Researcher: The target is a bacterial DUF2147 domain-containing protein, with this sequence: MSKFAKAACLASVLGLFSHMALADSAAGVWKTIDDETKQAKALVQITESASGELNGKIIKLFANPEAVCDKCEGERKGKPVNGMQILWGLKKDGAEWGNGKILDPKSGKIYTSGAKLVEDGKKLRVRGYIGPFFRSQVWERQ

The starting minibinder is: QEEESEVKAFKKLTEKEYEENKKRFLEWLRKKGKLTEDLEKKVEELFKNKDVKEILRIYYKVQ

The two are predicted to dock like this:
Amino acid sequence: MSKFAKAACLASVLGLFSHMALADSAAGVWKTIDDETKQAKALVQITESASGELNGKIIKLFANPEAVCDKCEGERKGKPVNGMQILWGLKKDGAEWGNGKILDPKSGKIYTSGAKLVEDGKKLRVRGYIGPFFRSQVWERQ
Amino acid sequence: QEEESEVKAFKKLTEKEYEENKKRFLEWLRKKGKLTEDLEKKVEELFKNKDVKEILRIYYKVQ
Repeated sequence: MSKFAKAACLASVLGLFSHMALADSAAGVWKTIDDETKQAKALVQITESASGELNGKIIKLFANPEAVCDKCEGERKGKPVNGMQILWGLKKDGAEWGNGKILDPKSGKIYTSGAKLVEDGKKLRVRGYIGPFFRSQVWERQ
Repeated sequence: QEEESEVKAFKKLTEKEYEENKKRFLEWLRKKGKLTEDLEKKVEELFKNKDVKEILRIYYKVQ
């Protein structure tokens, strides 16, 4: 009698672990879409710190894998876009992340950035801001 | 100069994003103490016509 009760408790604990890992995390690999061609532009690897802060770097470019950031400033100037950190410092605030930065490698511009998981975590809405204005991108979880 | 790349990005906004950005810009102008009835009408027309270059010119002049 008692041995069967202990086995049932262990099975319940294992089931709970599978629900905690993915629903609330932006960590992983995300596909970005080129707004003009509607084709895959890049894969971005996002990591999430213990405090929930997001950082992201390009790990693949589809159309122009040899691209460099010739319009970037400072140490990024002329560096390969493939492998470049383009998202950083996004701090968790409930179901969203904010007050971070995003780099546009085409223009070399850095914008204040926020992000939100949407469509049950299948997509990440990433925003860049110029003053009061924003532009959104939707990245797809891979 | 760098305004050209911002104009291109702004022109790709959805209609919903244009409307939200208009509301945010009007509120930002109000908080700056710059929003007059005449300026509000001008901003509404600029967004209706998607005159992004002039919208951004106003932003950079005010900031």

Modeller: Every structure and every effect on binding discussed here is predicted by computation rather than measured.

Researcher: The first step gives the binder tyrosine in place of Phe10, which touches the target's Phe133, and arginine in place of Lys12, which forms a salt bridge with the target's Glu36. Is this a worse binder than the starting design?

Modeller: Yes, it is predicted to bind far worse. Tyr10 reaches the target's Ile130, Phe133 and Arg135, while Arg12 trades the salt bridge for contact with the target's Asp35. Either the lost bridge or a hydroxyl among nonpolar groups could be responsible. The starting design remains the incumbent.

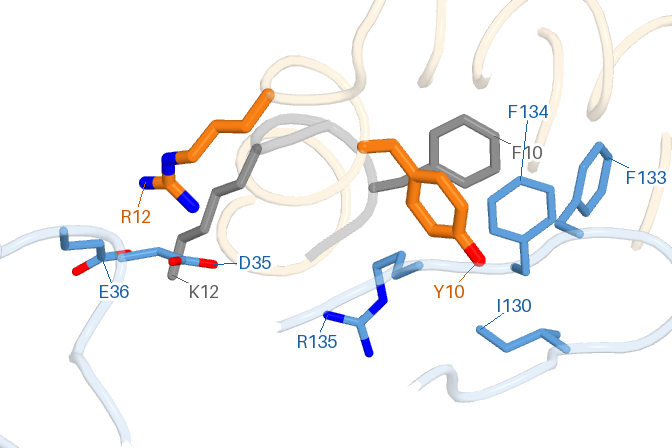
Tyrosine in place of Phe10 and arginine in place of Lys12, with old side chains gray, new ones orange, and target residues including Glu36 and Phe133 blue. The close-ups each come from a single predicted structure, whose polar contacts are dashed; some don't hold up in repeat predictions, and the text doesn't count them.

Researcher: Binder Glu3, in helix 1, makes no lasting target contact. Can a variant with phenylalanine in its place out-bind the incumbent?

Modeller: No, the prediction is a tie. Phe3 finds no steady partner either, which probably explains why, and it is not kept.

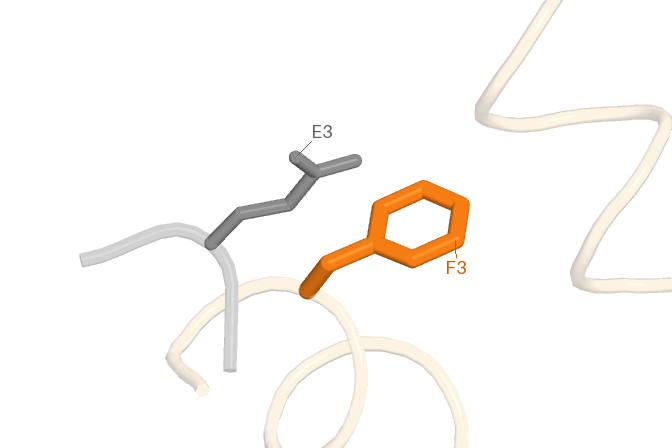
Phenylalanine in place of Glu3, with no target residue near enough to show.

Researcher: Next come serine in place of Glu2, a loop residue touching the target's Lys109, and tyrosine in place of Ala9, which meets the target's Arg135 from helix 1. Might this variant bind more poorly?

Modeller: No, it is expected to bind better, and becomes the incumbent. Ser2 has no steady contact, but Tyr9 lies against the target's Tyr111, Gly128 and Arg135 and hydrogen-bonds to the Gly128 backbone. The ring plausibly fills space that alanine leaves empty, though this step cannot separate the two substitutions.

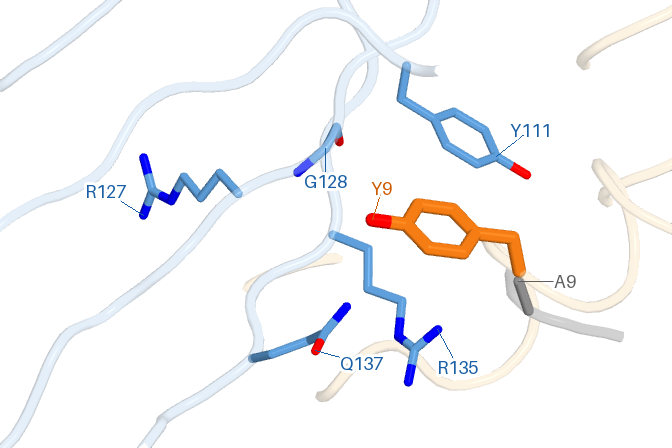
Tyrosine in place of Ala9, near the target's Tyr111, Gly128 and Arg135.

Researcher: Binder Phe10 now touches the target's Ile130, Phe133, Phe134 and Arg135. Asn21, in binder helix 2, meets both those phenylalanines and hydrogen-bonds to the Phe134 backbone. Is serine in place of both Phe10 and Asn21 likely to strengthen binding?

Modeller: No, it is predicted to weaken it. The binder shifts, and Ser10 touches only the target's Phe133, while Ser21 preserves asparagine's contacts. Lost nonpolar packing at position 10 is a plausible cause, but is not isolated.

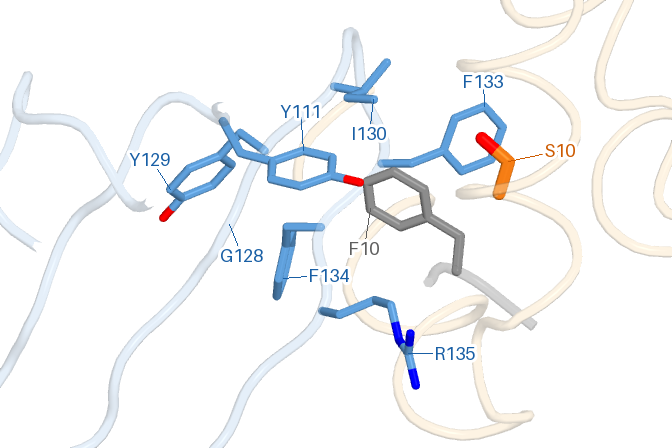
Serine in place of Phe10, near the target's Ile130, Phe133 and Phe134.

Researcher: Take glutamate in place of both Ser2, which has no steady partner, and Tyr9, which touches the target's Tyr111, Gly128 and Arg135. How does that alter the interaction?

Modeller: The modelled interaction is greatly diminished. Glu2 makes no lasting contact. Glu9 gains a salt bridge to the target's Arg135 and a hydrogen bond to its Tyr111, but loses Gly128 and sits near the target's negatively charged Asp104. Repulsion and the missing ring may outweigh the new bonds.

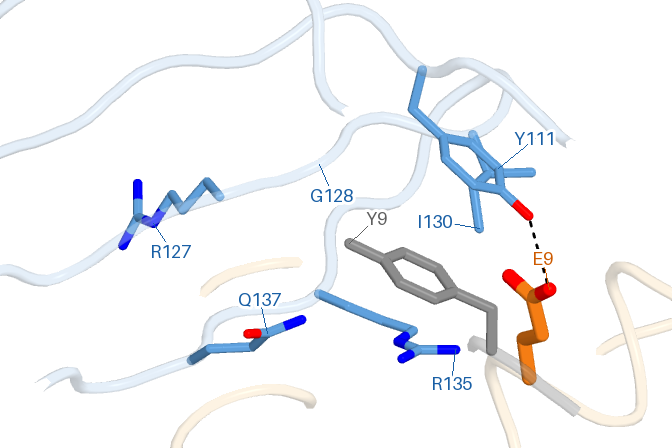
Glutamate in place of Tyr9, near the target's Tyr111, Ile130 and Arg135.

Researcher: Arg24, in binder helix 2, touches the target's Pro132 and Phe134 and hydrogen-bonds to the Pro132 backbone. Tyr59, in helix 4, covers target residues Ile130 through Phe133. Is the binder worse with leucine in place of Arg24 and phenylalanine in place of Tyr59?

Modeller: Yes, its predicted binding is far worse. Phe59 keeps the same partners, whereas Leu24 retains only the target's Phe134. Leucine's side chain cannot donate a hydrogen bond, which may explain the loss, although tyrosine's hydroxyl could also matter.

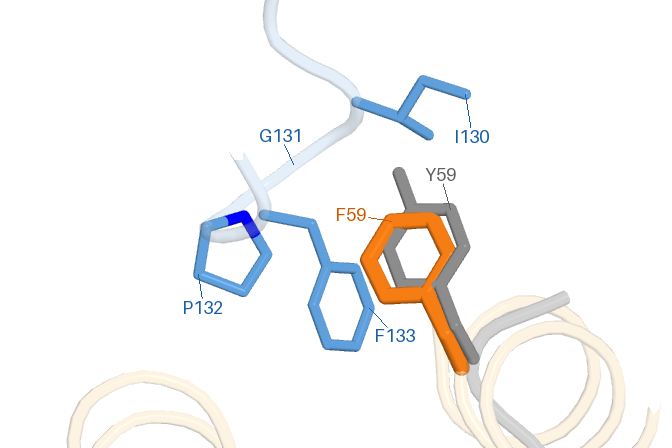
Phenylalanine in place of Tyr59, beside the target's Ile130 through Phe133.

Researcher: Consider methionine in place of Arg24, with its bond to the target's Pro132, and leucine in place of Phe47, which touches the target's Phe133 from helix 3. Can this variant out-bind the incumbent?

Modeller: No, it is predicted to fall far short. Met24 touches only the target's Phe134, and Leu47 has no steady contact. Binder Glu17 also loses its bond to the target's Ser136 backbone. Any of these losses could contribute.

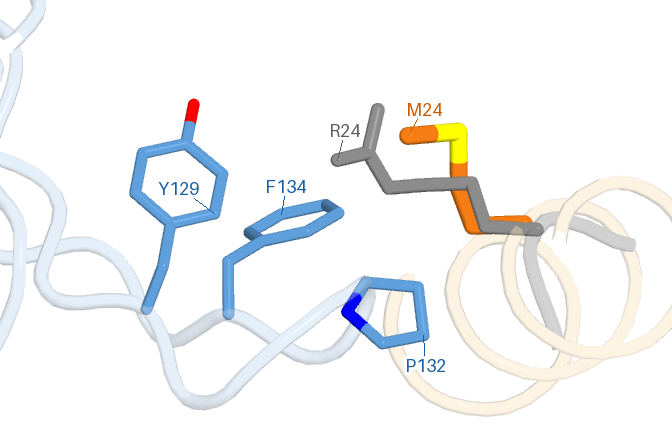
Methionine in place of Arg24, near the target's Tyr129, Pro132 and Phe134.

Researcher: Might binding be poorer with only isoleucine in place of Tyr9, the ring lying against the target's Tyr111, Gly128 and Arg135?

Modeller: Yes, much poorer binding is expected. Ile9 keeps only Arg135 of those partners, and neighbouring binder Phe10 loses contacts too. This lone substitution shows that Tyr9 matters, probably because a short, branched side chain offers neither its reach nor its hydrogen bond.

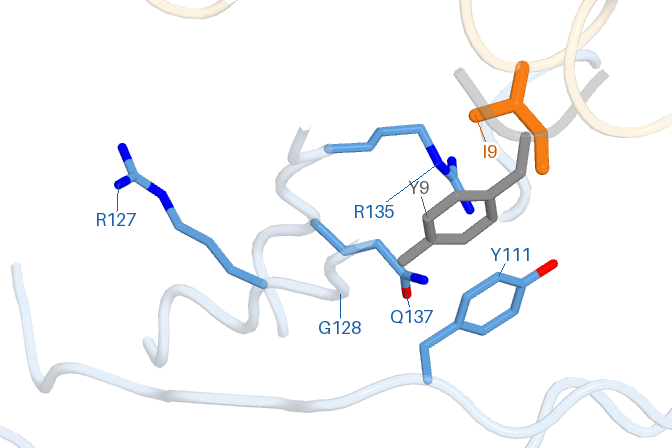
Isoleucine in place of Tyr9, near the target's Tyr111, Gly128 and Arg135.

Researcher: Is alanine in place of Leu13, a binder loop residue resting on the target's Arg135, likely to strengthen binding?

Modeller: Yes, stronger binding is predicted, and this becomes the incumbent, with Ser2 and Tyr9 retained. Ala13 only grazes that arginine, so the contacts do not explain the gain. A smaller residue might let its neighbours settle more closely.

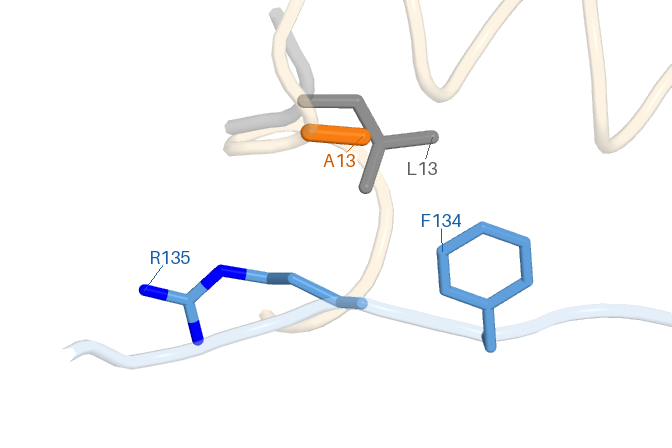
Alanine in place of Leu13, near the target's Phe134 and Arg135.

Researcher: Glu17, in binder helix 2, touches the target's Phe134 and Arg135 and hydrogen-bonds to the backbone and side chain of its Ser136. How does arginine in place of Glu17 alter the interaction?

Modeller: The computed interaction is sharply diminished. Arg17 still touches the target's Phe134, but loses the Ser136 bonds and approaches the target's Arg127. This positively charged patch seems to suit an acidic hydrogen-bond acceptor and repel another positive charge.

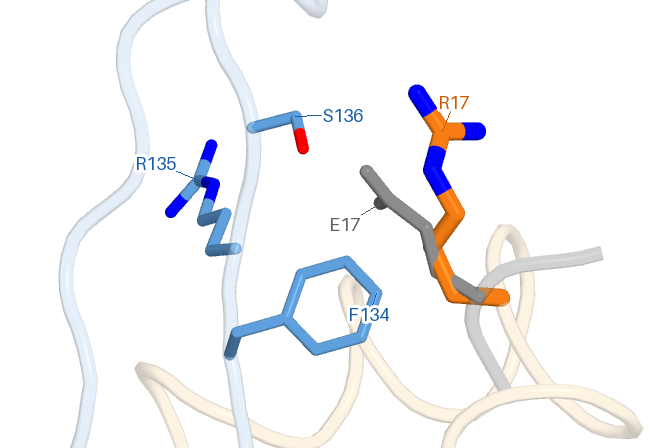
Arginine in place of Glu17, near the target's Phe134, Arg135 and Ser136.

Researcher: Binder Phe10 now touches the target's Tyr111, Ile130, Phe133, Phe134 and Arg135, and Phe25, in helix 2, meets the same Phe133. Is the binder worse with alanine in place of Phe10 and tryptophan in place of Phe25?

Modeller: Yes, it is predicted to bind much worse. Ala10 keeps only the target's Phe133, and Trp25 moves onto its Pro132. The binder shifts, and its Arg24 loses the bond to that proline. A cavity at position 10, crowding at 25, or both could be responsible.

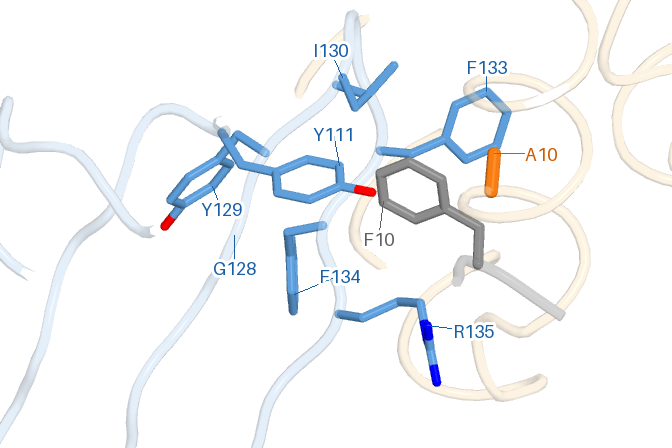
Alanine in place of Phe10, near the target's Tyr111, Ile130 and Phe133.

Researcher: Ile55, in binder helix 4, rests on the target's Phe133. Can a variant with valine in its place out-bind the incumbent?

Modeller: No, they tie in the prediction, so Ile55 stays. Val55 still reaches that ring, suggesting that isoleucine's extra carbon adds little.

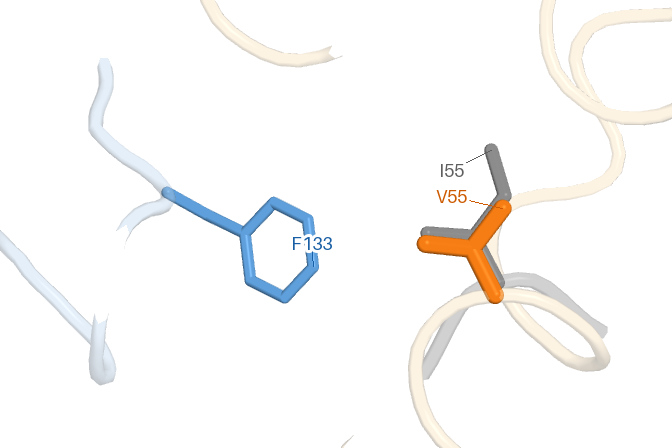
Valine in place of Ile55, beside the target's Phe133.

Researcher: Glu6, in binder helix 1, touches the target's Ile130 and forms a salt bridge with its Lys109. Might valine in place of Glu6 make binding poorer?

Modeller: No, similar binding is expected, and the incumbent stands. Val6 touches that lysine but loses the bridge and the Ile130 contact. The charge pair may be worth little, as is common where water competes.

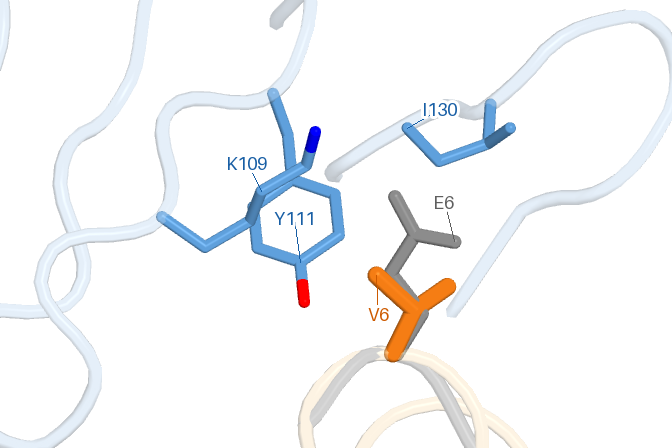
Valine in place of Glu6, near the target's Lys109, Tyr111 and Ile130.

Researcher: Is histidine in place of Phe10, amid the target's Tyr111, Ile130, Phe133, Phe134 and Arg135, likely to strengthen binding?

Modeller: No, it is predicted to weaken it greatly. His10 keeps all those partners except Arg135, so the contacts alone say little. Burying polar ring nitrogens in a largely nonpolar pocket is probably costly.

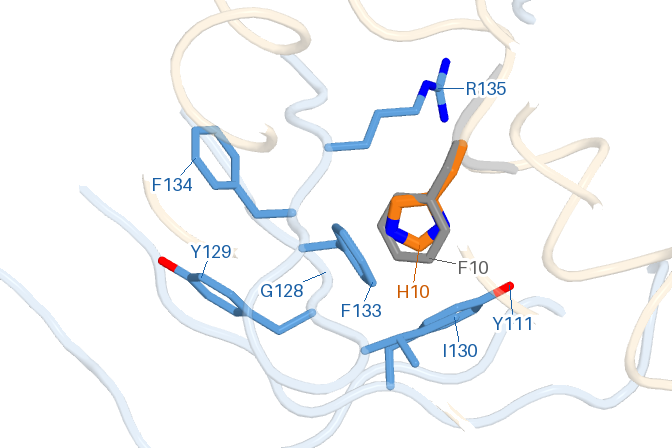
Histidine in place of Phe10, among the target's Tyr111, Ile130, Phe133 and Phe134.

Researcher: Binder Lys12 touches the target's Asp35 and Arg135 and pairs with its Glu36, while Arg24 bonds to the target's Pro132. How do glycine in place of Lys12 and valine in place of Arg24 alter the interaction?

Modeller: The predicted interaction is greatly diminished. Gly12 loses the salt bridge and merely brushes the target's Arg135, and Val24 touches the proline without a hydrogen bond. Either loss could matter, and glycine may also loosen helix 1.

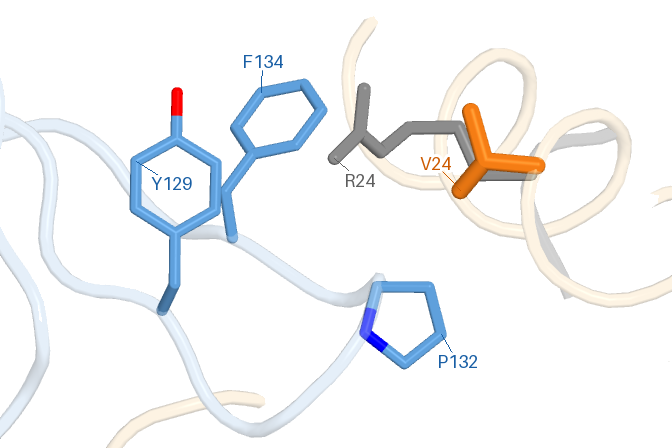
Valine in place of Arg24, near the target's Tyr129, Pro132 and Phe134.

Researcher: Is the binder worse with tryptophan in place of Ser2, which grazes the target's Lys109, and leucine in place of Tyr59, which covers the target's Ile130 through Phe133?

Modeller: Yes, its modelled binding is far worse. Trp2 finds no steady partner, Leu59 loses the target's Gly131, and binder Tyr9 loses its packing against the target's Tyr111 and Gly128. A flat ring at 59 may cover this turn better, but the tryptophan could share the blame.

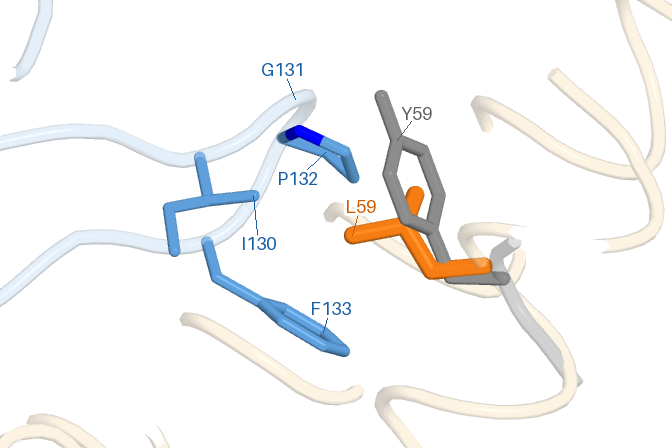
Leucine in place of Tyr59, beside the target's Ile130 through Phe133.

Researcher: Binder Asn21 touches the target's Phe133 and Phe134 and bonds to the latter's backbone. Can a variant with aspartate in place of Asn21 out-bind the incumbent?

Modeller: No, it is predicted to fall far short. The binder cannot be placed reliably on the target, so its new contacts are unknown. Aspartate lacks asparagine's hydrogen-bond donor and might bury a charge beside the rings.

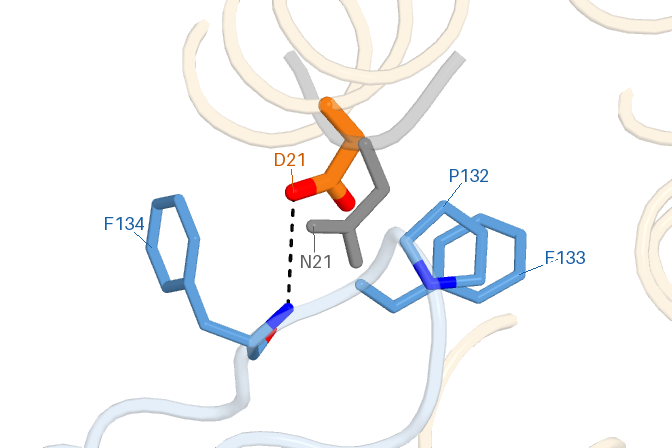
Aspartate in place of Asn21, with the target's Pro132, Phe133 and Phe134.

Researcher: Might binding be poorer with alanine in place of Ser2, which skims the target's Lys109, and methionine in place of Phe10, in the target pocket around Ile130 and Phe133?

Modeller: No, binding is expected to be similar, and neither substitution is kept. Ala2 has no lasting contact, while Met10 holds the target's Ile130, Phe133 and Phe134 without reaching Tyr111 or Arg135. A sizeable nonpolar chain can apparently stand in for the ring.

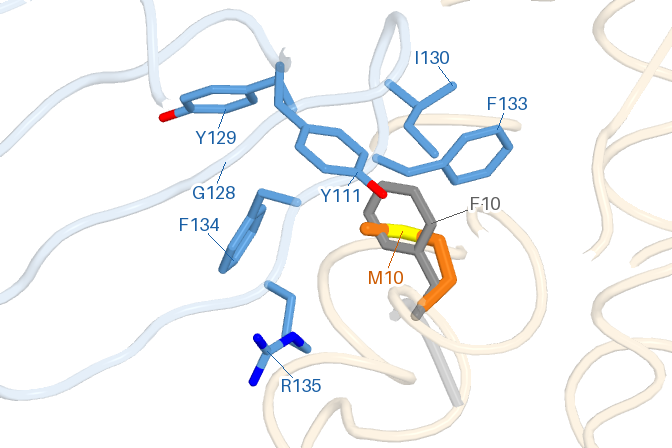
Methionine in place of Phe10, near the target's Ile130, Phe133 and Phe134.

Researcher: Take asparagine in place of Glu6, which pairs with the target's Lys109, and isoleucine in place of Phe10, in that same pocket. Is this likely to strengthen binding?

Modeller: No, the predicted effect is neutral, so the incumbent stays. Asn6 touches only the target's Ile130, and Ile10 meets its Ile130, Phe133 and Phe134. This again suggests a dispensable salt bridge and a pocket that accepts nonpolar bulk.

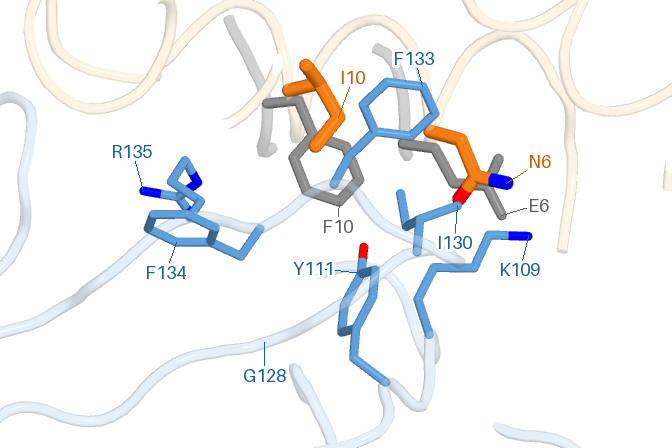
Isoleucine in place of Phe10 and asparagine in place of Glu6, near the target's Lys109, Ile130, Phe133 and Phe134.

Researcher: Which design is best overall?

Modeller: The one with serine in place of Glu2, tyrosine in place of Ala9 and alanine in place of Leu13. It is predicted to bind better than the start, with a confidently modelled interface. Its sequence is: QSEESEVKYFKKATEKEYEENKKRFLEWLRKKGKLTEDLEKKVEELFKNKDVKEILRIYYKVQ

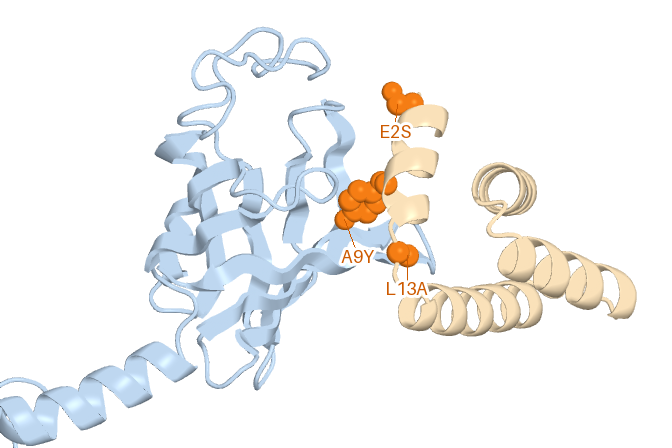
The whole final complex, with the target pale blue, the binder pale orange and side chains that differ from the start as orange spheres.

Researcher: What does this target want from a binder?

Modeller: The predictions favor nonpolar cover over the target's Ile130 through Phe134, supplied by binder Phe10, Phe25, Trp28, Phe47, Ile55, Leu56 and Tyr59. Position 10 appears to need hydrophobic bulk, with phenylalanine, methionine or isoleucine all serving.

Around that patch, they favor hydrogen bonds to the target's backbone: from binder Tyr9 to Gly128, Glu17 to Ser136, Asn21 to Phe134 and Arg24 to Pro132. Single substitutions support keeping the first three. The evidence for binder Arg24, Tyr59 and Lys12 comes only from paired substitutions. Alanine is preferred to leucine at 13, while positions 3, 6 and 55 tolerate the changes tried.

The predictions argue against small or polar side chains at binder position 10, giving up the tyrosine at 9, a positive charge at 17, a negative charge at 21 and, less certainly, a side chain at 24 that cannot donate a hydrogen bond.